# Questioning a nanobody at the surface of a DUF86 protein

The target is a DUF86 domain-containing protein from a Gammaproteobacteria bacterium.

Target sequence: MLDMLNASREAIKFVNGLTYEEFCENRMSQFAVWKSLEIVGEAASRVNIQTKETNAHIPWADIVGMRKHLVHEYFRINLLRVWETVKRDIPILVSQLETLVPPDDE

Starting nanobody, numbered sequentially along the chain: QVQLQESGGGLVQAGGSLRLSCTTSGLTLSTYTLSWFRQAPGEEREFVGAIRWNSDSPDYADSVKGRFTISRDNAKNTFYLQMNSLKTEDTAVYYCAAVGAFLRSMRDDPDYWGQGTQVTVSS

Co-folded model of the target and the binder:
């Protein structure tokens, strides 16, 4: 779960300070976000079933499936959906994961 | 197996209030973006508002901001549309809907729809 949290936080950083229009013109930010979301999905697939069942308020199936969609839609990138995922879903996920992973004391 | 069912529609005078309910089954309600749409006769279906998975901050169409409120009760598998200060132009069939999270937009075609409930606002 720490890998999910770290990758989620990185996705937020890569769009920080951008408008959607700036994101659409910034190929490096797009690829960085894309990879971060793949890592989130991959890390979610490695979370054990009991942890997922205990935290059923997190949409585990959608998060795990996100990696497939990113690979499949590479040449048909829906930048708005990627943008909205990072701006709207990922902050909620970070908040939820922070309750499950002890915060850094630093 | 997933079902969404609206209730609470009816006739109301302009300036009045009405509360719609959407009762769900076969969903873990907290993991979906939950939305309301409406369709007036002869018009396209219009987004009204939505509340994202595990969120307390709904988003609204400009035409209803300040008048409508979306909320959810995950324990009852139900979410709501509270409509205040109703206008005749709010007359429509209202639909509840649900869409998965992640790589989805609130305004995308939902995965699941209710059957609709008529709201009629008379002057």
């Amino acid at each position: 779960m720490l890998d999910m949290l770290n990758a989620s936080r990185e996705a937020i950083k890569f769009v920080n300070g951008l408008t959607y229009e700036e994101f659409c013109e910034n190929r490096m930010s797009q690829f960085a976000v894309w990879k971060s979301l793949e890592i989130v999905g991959e890390a979610a697939s490695r979370v054990n079933i009991q942890t997922k069942e205990t935290n059923a308020h997190i949409p585990w199936a959608d998060i795990v499936g996100m990696r497939k969609h990113l690979v499949h839609e590479y040449f048909r990138i829906n930048l708005l959906r990627v943008w909205e995922t990072v701006k709207r879903d990922i902050p909620i996920l970070v908040s939820q994961l922070e309750t499950l992973v002890p915060p850094d004391d630093e | 197996q997933v079902q969404l069912q609206e209730s609470g529609g009816g006739l109301v005078q302009a300036g009045g209030s009405l509360r719609l309910s959407c009762t769900t089954s076969g969903l873990t309600l907290s993991t979906y973006t939950l939305s309301w749409f409406r369709q007036a006769p002869g018009e396209e279906r219009e987004f009204v508002g939505a509340i994202r998975w595990n969120s307390d901050s709904p988003d609204y169409a400009d035409s209803v901001k300040g008048r409508f409120t979306i909320s959810r009760d995950n324990a009852k598998n139900t979410f709501y549309l509270q409509m205040n200060s109703l206008k005749t132009e709010d007359t429509a069939v209202y639909y509840c809907a649900a869409v998965g999270a992640f790589l989805r937009s609130m305004r995308d075609d939902p995965d699941y729809w209710g059957q609709g409930t008529q709201v009629t606002v008379s002057s």

The structures and the binding effects below are all computed, not measured, and any of them may be wrong.

## The ends of CDR3 and the tip of CDR2

Problem: Take two mutations in the binder's CDR3, G100N and D108W. G100 only grazes the target's D62, while D108 forms a salt bridge with the target's R81. How would you characterise the impact of this pair on the bound state?

Solution: The bound state is predicted to be strongly destabilised, so the starting design remains the best design so far. The model offers no placement of this variant that it trusts, so there are no new contacts to read. A likely contributor is the lost negative charge opposite R81, but the two mutations came together and neither can be blamed alone.

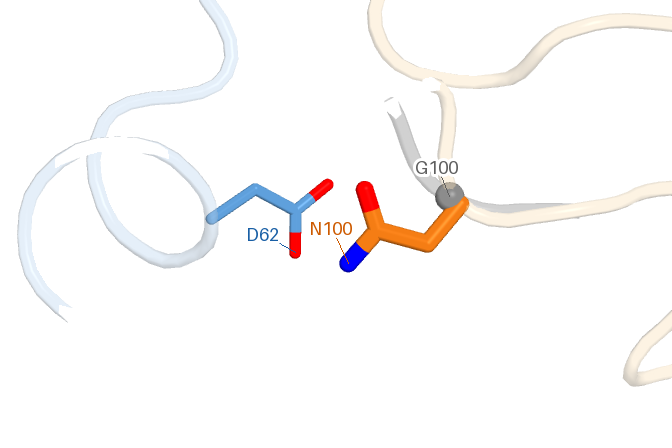
Close-up of G100N laid onto the earlier design's pose, with the old side chain in gray, the new one in orange and the target's D62 in blue. These views use one predicted model apiece and draw its polar contacts as dashes; the text follows the consensus of the predictions, so the two can differ.

Problem: Now a single mutation in CDR2, N54Y. N54 hydrogen-bonds to the target's Q96. Would N54Y hurt how this binder sticks to the target?

Solution: Yes, it is predicted to hurt, and N54 stays. Y54 rests against the target's I92 instead, and the hydrogen bond to Q96 is gone. Nearby, W53 loses its contact with the target's L93, though the binder's D109 picks up a salt bridge with R81. The likely reading is that a new greasy contact does not repay the polar one given up.

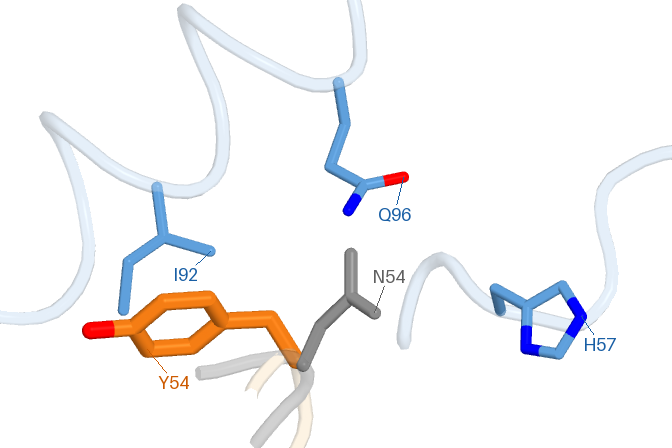
Close-up of N54Y beside the target's H57, I92 and Q96.

Problem: Move along CDR3 to S105T. S105 makes only slight contact with the target's E84. What does this mutation do to binding?

Solution: It is predicted to strengthen binding, and T105 is carried forward into the best design so far. The new side chain lies against the target's L80, R81 and E84. Threonine is a little larger than serine and keeps its hydroxyl, so the gain probably comes from filling space that serine left open.

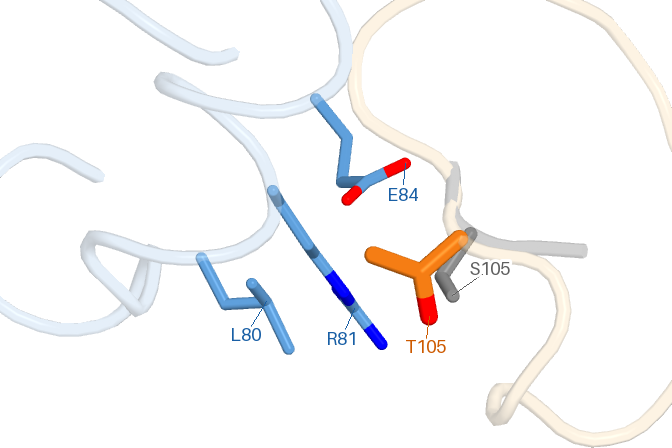
Close-up of S105T beside the target's L80, R81 and E84.

## CDR1, CDR2 and the target's H57–P59 loop

Problem: Four mutations arrive at once: T31D in CDR1, and R104K, T105S and P110A in CDR3. T31 rests on the target's H57 and P59, R104 skims E84 and T85, T105 covers L80, R81 and E84, and P110 has no steady contact. Can you tell whether binding gets worse or better?

Solution: Much worse, most likely, and none of the four is kept. No reliable pose emerges, so the new contacts are unknown. T105S reverses a mutation that was predicted to help by itself, which probably accounts for part of the loss. The shares of the other three cannot be separated.

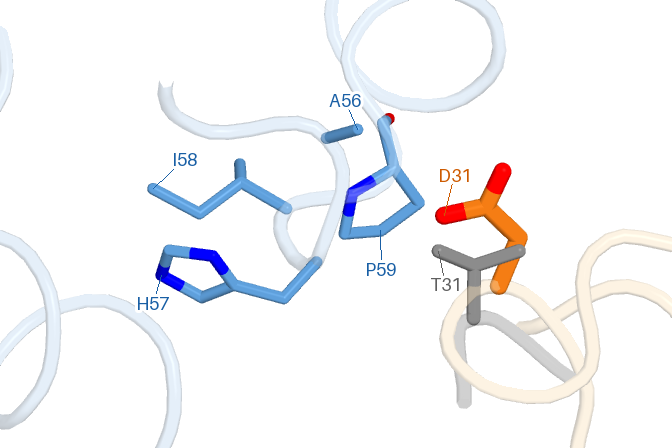
Close-up of T31D laid onto the earlier design's pose, beside the target's A56, H57, I58 and P59.

Problem: Consider T31Q in CDR1 with R52Q, W53V and S55I in CDR2. T31 touches H57 and P59. R52 lies along the target's R88, a residue of like charge. W53 covers P59, I92 and L93 and hydrogen-bonds to D89, and S55 lightly meets I92. What do these mutations do to the binding of the binder?

Solution: Together they are predicted to impair it severely, and the best design so far is unchanged. The model does not settle on a pose. Valine is much smaller than tryptophan and has no aromatic ring, so W53V likely uncovers part of the target's greasy patch, but this variant cannot show how much that matters.

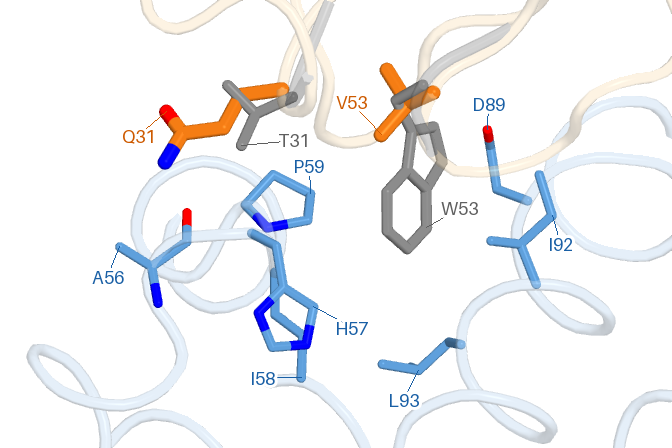
Close-up of T31Q and W53V laid onto the earlier design's pose, beside the target's A56, H57, I58, P59, D89, I92 and L93.

Problem: R52Y is tried by itself. R52 sits in CDR2 against the target's R88, positive charge beside positive charge. Does this mutation leave the binder better or worse than the best design so far?

Solution: Far worse, by prediction, so R52 stays for now. Yet Y52 still lies on R88 and adds I92, and the binder's R104 gains a salt bridge with the target's D62. The losses are in CDR3: F102 leaves T85, though it reaches D62, and T105 leaves L80 and E84. Those losses may matter, but the contacts do not really explain so large a drop.

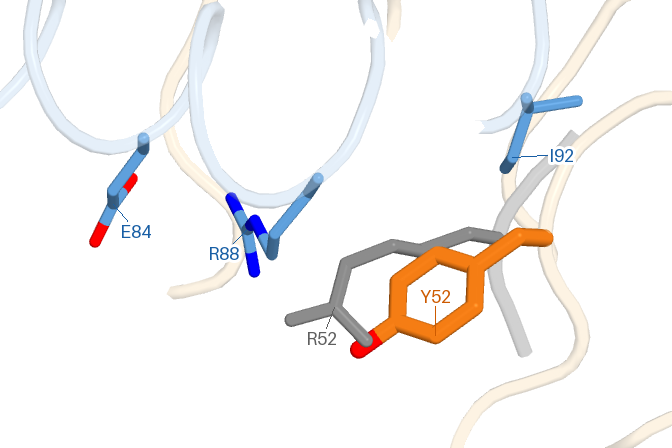
Close-up of R52Y beside the target's E84, R88 and I92.

## F102 and its neighbours

Problem: Pair N54K in CDR2 with F102I in CDR3. N54 hydrogen-bonds to Q96. F102 reaches P59, I63, M66, T85, D89 and L93 on the target, and its backbone hydrogen-bonds to D89. How would you characterise the impact on the bound state?

Solution: It is predicted to be heavily destabilised, and both original residues remain. There is no dependable pose to inspect. Isoleucine is greasy but smaller than phenylalanine and not aromatic, so it probably covers less of this broad patch. N54K changed at the same time, so the blame stays shared.

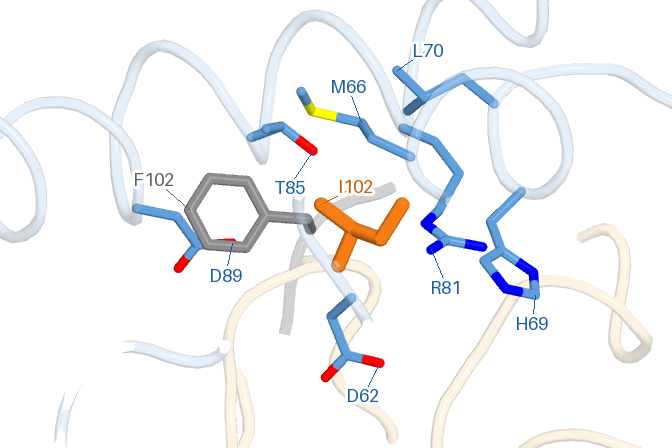
Close-up of F102I beside the target's D62, M66, H69, L70, R81, T85 and D89.

Problem: The next variant carries R52Y, W53Y and N54L in CDR2, plus A101R in CDR3. R52 lies on R88, W53 covers P59, I92 and L93 and hydrogen-bonds to D89, N54 hydrogen-bonds to Q96, and the backbone of A101 hydrogen-bonds to D62. Would these four hurt how the binder sticks?

Solution: Yes, they are predicted to hurt a great deal, and none is carried forward. The modelled pose is too uncertain to give contacts. R52Y was already predicted to cost a lot by itself on this same background, so it may account for much of the fall. What the other three add is unknown.

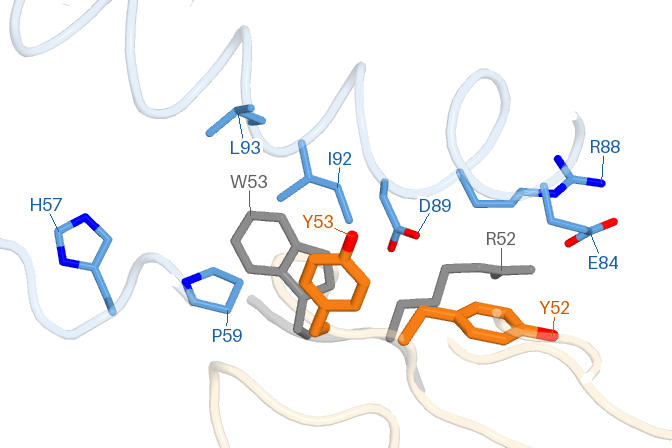
Close-up of R52Y and W53Y laid onto the earlier design's pose, beside the target's H57, P59, E84, R88, D89, I92 and L93.

Problem: Four CDR3 mutations come together: F102S, L103E, T105A and D108N. F102 spans P59, I63, M66, T85, D89 and L93, with a backbone hydrogen bond to D89. L103 nestles against M66, L70 and V82, with a backbone hydrogen bond to T85. T105 covers L80, R81 and E84, and D108 bridges to R81. What happens to binding?

Solution: It is predicted to weaken sharply, and the best design so far keeps all four original residues. No pose can be relied on. The likeliest trouble is polarity: serine and the charged glutamate replace greasy side chains facing a largely greasy surface. The variant does not say which mutation costs most.

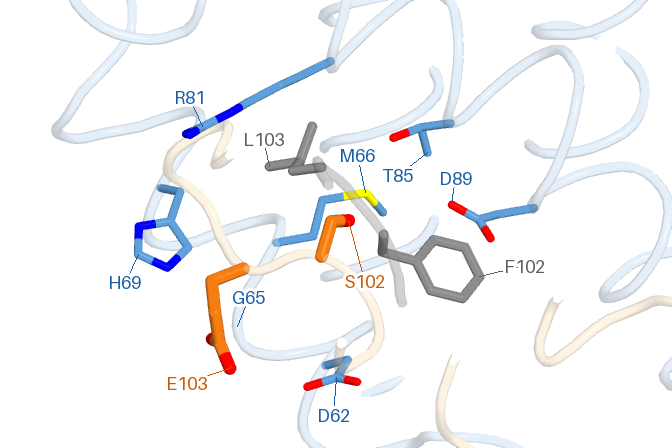
Close-up of F102S and L103E laid onto the earlier design's pose, beside the target's D62, G65, M66, H69, R81, T85 and D89.

## Where CDR2 and CDR3 flank the site

Problem: Here R52Y and N54G in CDR2 join G100R and A101P in CDR3. R52 lies on R88, N54 hydrogen-bonds to Q96, G100 just reaches D62, and the backbone of A101 hydrogen-bonds to D62. Is binding likely to get worse or better?

Solution: Better, most likely, and all four mutations are carried forward. Y52 lies on R88 and I92, the backbone of G54 hydrogen-bonds to Q96, R100 forms a salt bridge with D62, and P101 rests on P59. S55 also gains I92. T31 loses P59, and the salt bridge to R81 passes from D108 to D109. Opposite charges at R100 and D62 are a probable source of gain, but the credit belongs to the group. R52Y looked costly alone, so its value seems to depend on its company.

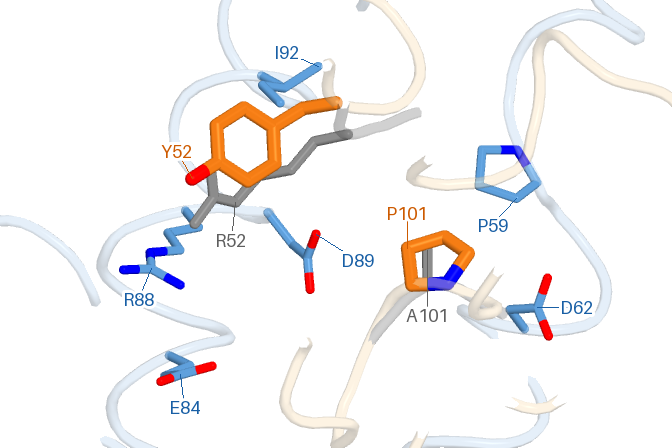
Close-up of R52Y and A101P beside the target's P59, D62, E84, R88, D89 and I92.

Problem: Try Y52T in CDR2 with F102Y in CDR3. Y52 touches R88 and I92. F102 meets P59, I63, M66, T85, D89 and L93, and its backbone hydrogen-bonds to D89. Explain what the pair does to the binding of the binder.

Solution: It is predicted to impair binding, so Y52 and F102 stay. T52 keeps R88 but loses I92. Y102 gains D62, loses L93 and keeps its backbone hydrogen bond. Elsewhere, T31 leaves H57 and G54 loses its backbone hydrogen bond to Q96. Threonine is smaller than tyrosine and has no ring, which likely explains the lost I92 contact, but the two mutations cannot be told apart.

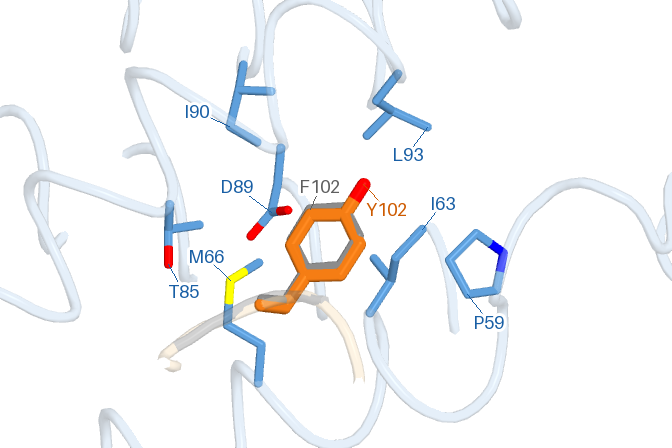
Close-up of F102Y beside the target's P59, I63, M66, T85, D89, I90 and L93.

## CDR1 and the W53 patch

Problem: T31L in CDR1 is combined with M106I in CDR3. T31 now touches only H57, and M106 has little more than a glancing contact with E84. Is the binder left better or worse than the best design so far?

Solution: Better, by prediction, and both mutations are carried forward. L31 covers H57 and P59. I106 lies against R88, and its backbone hydrogen-bonds to E84. F102 also reaches D62. Leucine is larger and greasier than threonine, which probably suits the loop at P59, but the gain belongs to the pair.

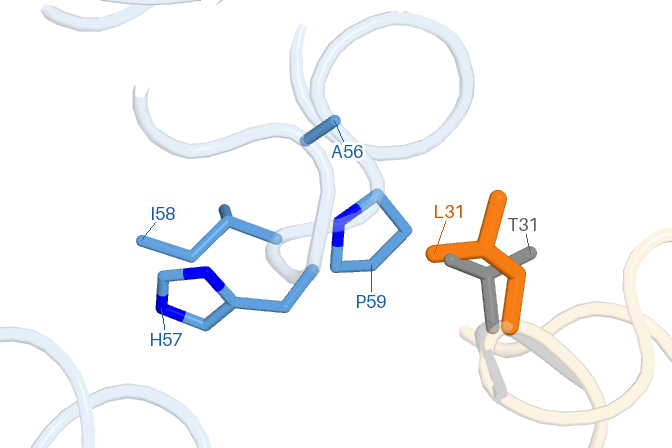
Close-up of T31L beside the target's A56, H57, I58 and P59.

Problem: Back in CDR2, look at W53Y with S55T. W53 covers P59, I92, L93 and Q96 and hydrogen-bonds to D89, and S55 touches I92. How would you characterise the impact on the bound state?

Solution: The bound state is predicted to be destabilised, and W53 and S55 remain. Y53 holds P59, D89 and I92 and hydrogen-bonds to the backbone of D89, but it no longer reaches L93 or Q96. T55 still touches I92. F102 gains I90, while G54 loses its backbone hydrogen bond to Q96. Tyrosine's smaller side chain probably covers less of the patch, though S55T may share the cost.

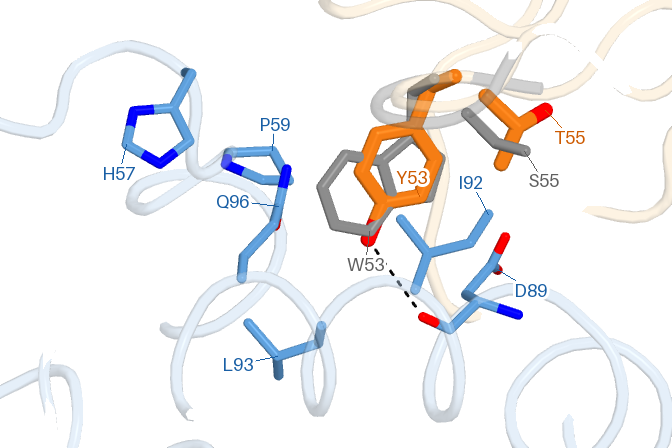
Close-up of W53Y and S55T beside the target's H57, P59, D89, I92, L93 and Q96.

## The corner at the target's D62

Problem: P101V stands alone in CDR3. P101 rests on the target's P59. Would this mutation hurt how the binder sticks to the target?

Solution: Yes, it is predicted to hurt, and P101 is kept. V101 touches both P59 and D62, while F102 loses its contact with D62. The contacts roughly balance, so they do not explain the result.

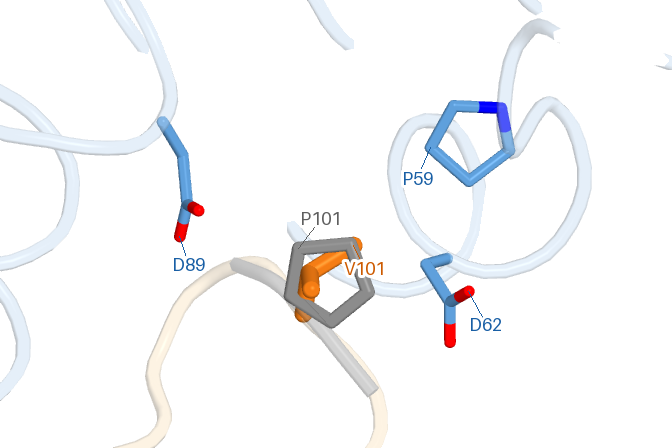
Close-up of P101V beside the target's P59, D62 and D89.

Problem: Next door, R100Y is also tried singly. R100 lies against D62 and forms a salt bridge with it. What does the mutation do to binding?

Solution: It is predicted to weaken binding, so R100 stays. Y100 still touches D62, and P101 now does too, but F102 no longer does. Tyrosine carries no positive charge, so the salt bridge is gone, and that is the likely reason.

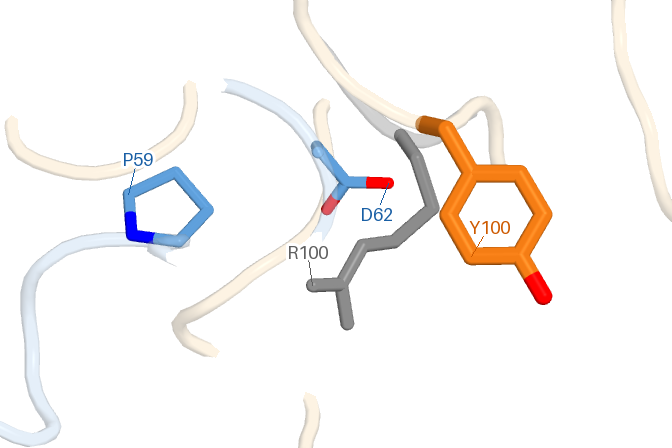
Close-up of R100Y beside the target's P59 and D62.

Problem: A wider change brings L31F in CDR1 together with P101V, F102P and T105V in CDR3. L31 covers H57 and P59, and P101 touches P59. F102 spans P59, D62, I63, M66, T85, D89 and L93, with its backbone hydrogen bond to D89, and T105 meets L80, R81 and E84. Does binding get worse or better?

Solution: Far worse, most likely, and the best design so far stands. No pose is convincing enough to read. P101V was already predicted to be costly alone, and proline lacks the aromatic ring of F102, so both probably contribute. The effects of L31F and T105V remain hidden.

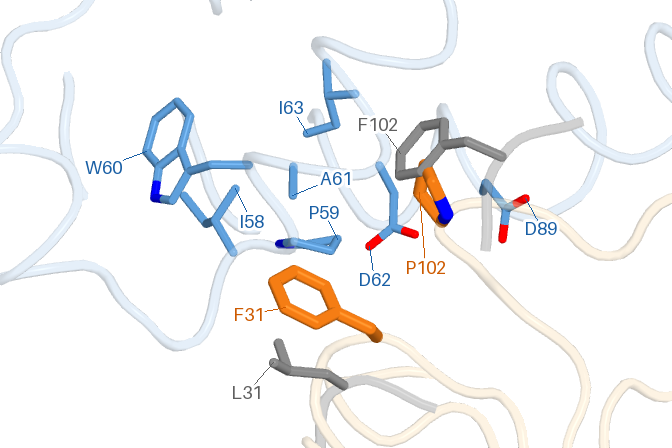
Close-up of L31F and F102P laid onto the earlier design's pose, beside the target's I58, P59, W60, A61, D62, I63 and D89.

## Around the target's M66 and R81

Problem: Pair L103F with D109E, both in CDR3. L103 sits among M66, L70, I77 and V82, and its backbone hydrogen-bonds to T85. D109 bridges to R81. Explain what this variant does to binding.

Solution: It is predicted to impair binding, and L103 and D109 stay. F103 keeps M66, L70 and the backbone hydrogen bond and adds H69 and R81, but loses I77 and V82. E109 has no steady contact, although D108 takes over the salt bridge with R81. Phenylalanine's larger side chain may fit less well here, but the pair leaves that unproven.

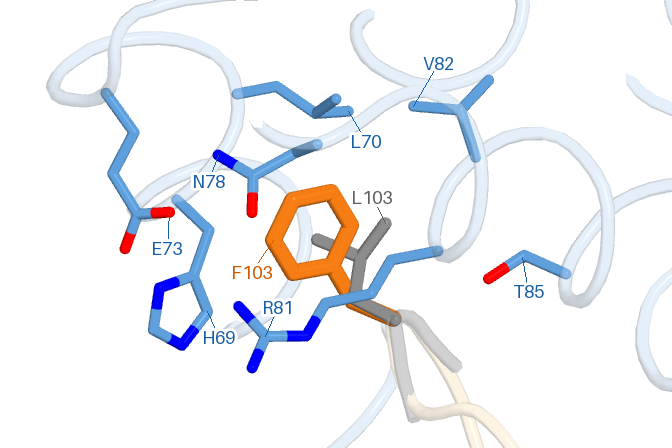
Close-up of L103F beside the target's H69, L70, E73, N78, R81, V82 and T85.

Problem: Now L31G, G54R, R100M and F102Y, across all three loops. L31 covers H57 and P59, the backbone of G54 hydrogen-bonds to Q96, and R100 bridges to D62. F102 spans P59, D62, I63, M66, T85, D89 and L93, with a backbone hydrogen bond to D89. Is the binder left better or worse?

Solution: Far worse, by prediction, and none of the four is adopted. The model finds no pose worth trusting. R100M removes the positive charge facing D62, as R100Y did, and is a likely contributor. The rest cannot be divided up.

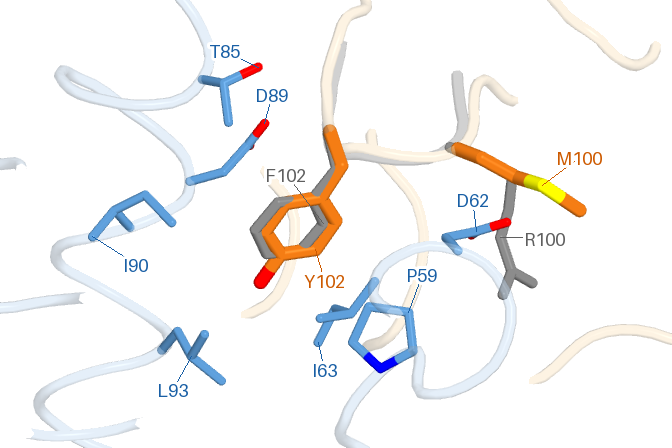
Close-up of R100M and F102Y beside the target's P59, D62, I63, T85, D89, I90 and L93.

Problem: Consider L31Y, G54F, L103M and I106D. L31 covers H57 and P59, and the backbone of G54 hydrogen-bonds to Q96. L103 sits among M66, L70, I77 and V82, with a backbone hydrogen bond to T85. I106 touches R88, and its backbone hydrogen-bonds to E84. How would you characterise the impact on the bound state?

Solution: The bound state is predicted to be strongly destabilised, and the best design so far is retained. Again, no contacts can be read with confidence. I106D puts a negative charge near E84, which is probably unwelcome, although positively charged R88 is close too. The other three mutations may matter as much.

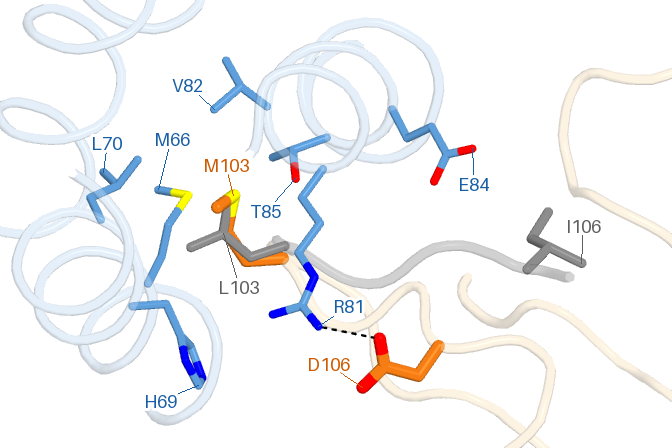
Close-up of L103M and I106D beside the target's M66, H69, L70, R81, V82, E84 and T85.

## What this target wants from a binder

The overall best is the design that took in T31L and M106I, on top of S105T, R52Y, N54G, G100R and A101P. It is predicted to bind far better than the start.

Final sequence: QVQLQESGGGLVQAGGSLRLSCTTSGLTLSLYTLSWFRQAPGEEREFVGAIYWGSDSPDYADSVKGRFTISRDNAKNTFYLQMNSLKTEDTAVYYCAAVRPFLRTIRDDPDYWGQGTQVTVSS

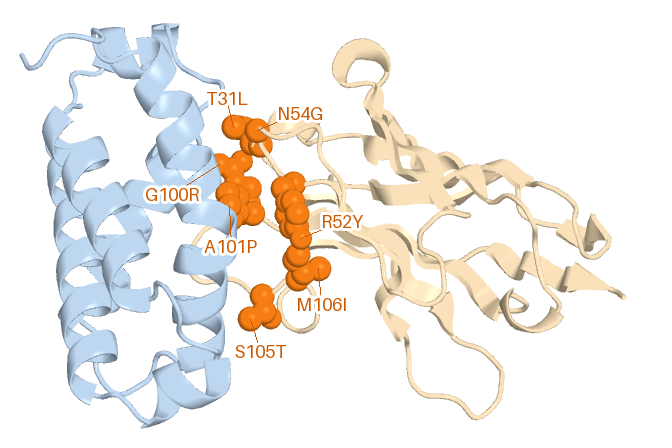
The whole final complex, with the target in pale blue, the binder in pale orange and the side chains that differ from the start as orange spheres.

The predictions favor a greasy centre with charges matched around it. At the centre are F102, W53 and L103. Every variant that replaced one of them was predicted to lose, whether the newcomer was smaller, polar or simply a different greasy residue. None was changed alone, so keeping them is a strong hint and not a proof.

At the edges, charge matters. Position 100 favors arginine facing the target's D62, and the loss with R100Y alone supports this. The target's R81 wants an acid, and either D108 or D109 can supply it in the models.

Small fits count too. Threonine beats serine at 105 and proline beats valine at 101, each in a single change. At 54, tyrosine lost to asparagine, and glycine came in with a winning group. Leucine at 31 and isoleucine at 106 won only as a pair.

Position 52 carries a warning: tyrosine looked harmful alone, yet belongs to the best design, so a residue should be judged with its neighbours. What the predictions advise against is shrinking or polarising the greasy centre, dropping the charge opposite D62, and changing several contact residues at once without a way to tell their effects apart.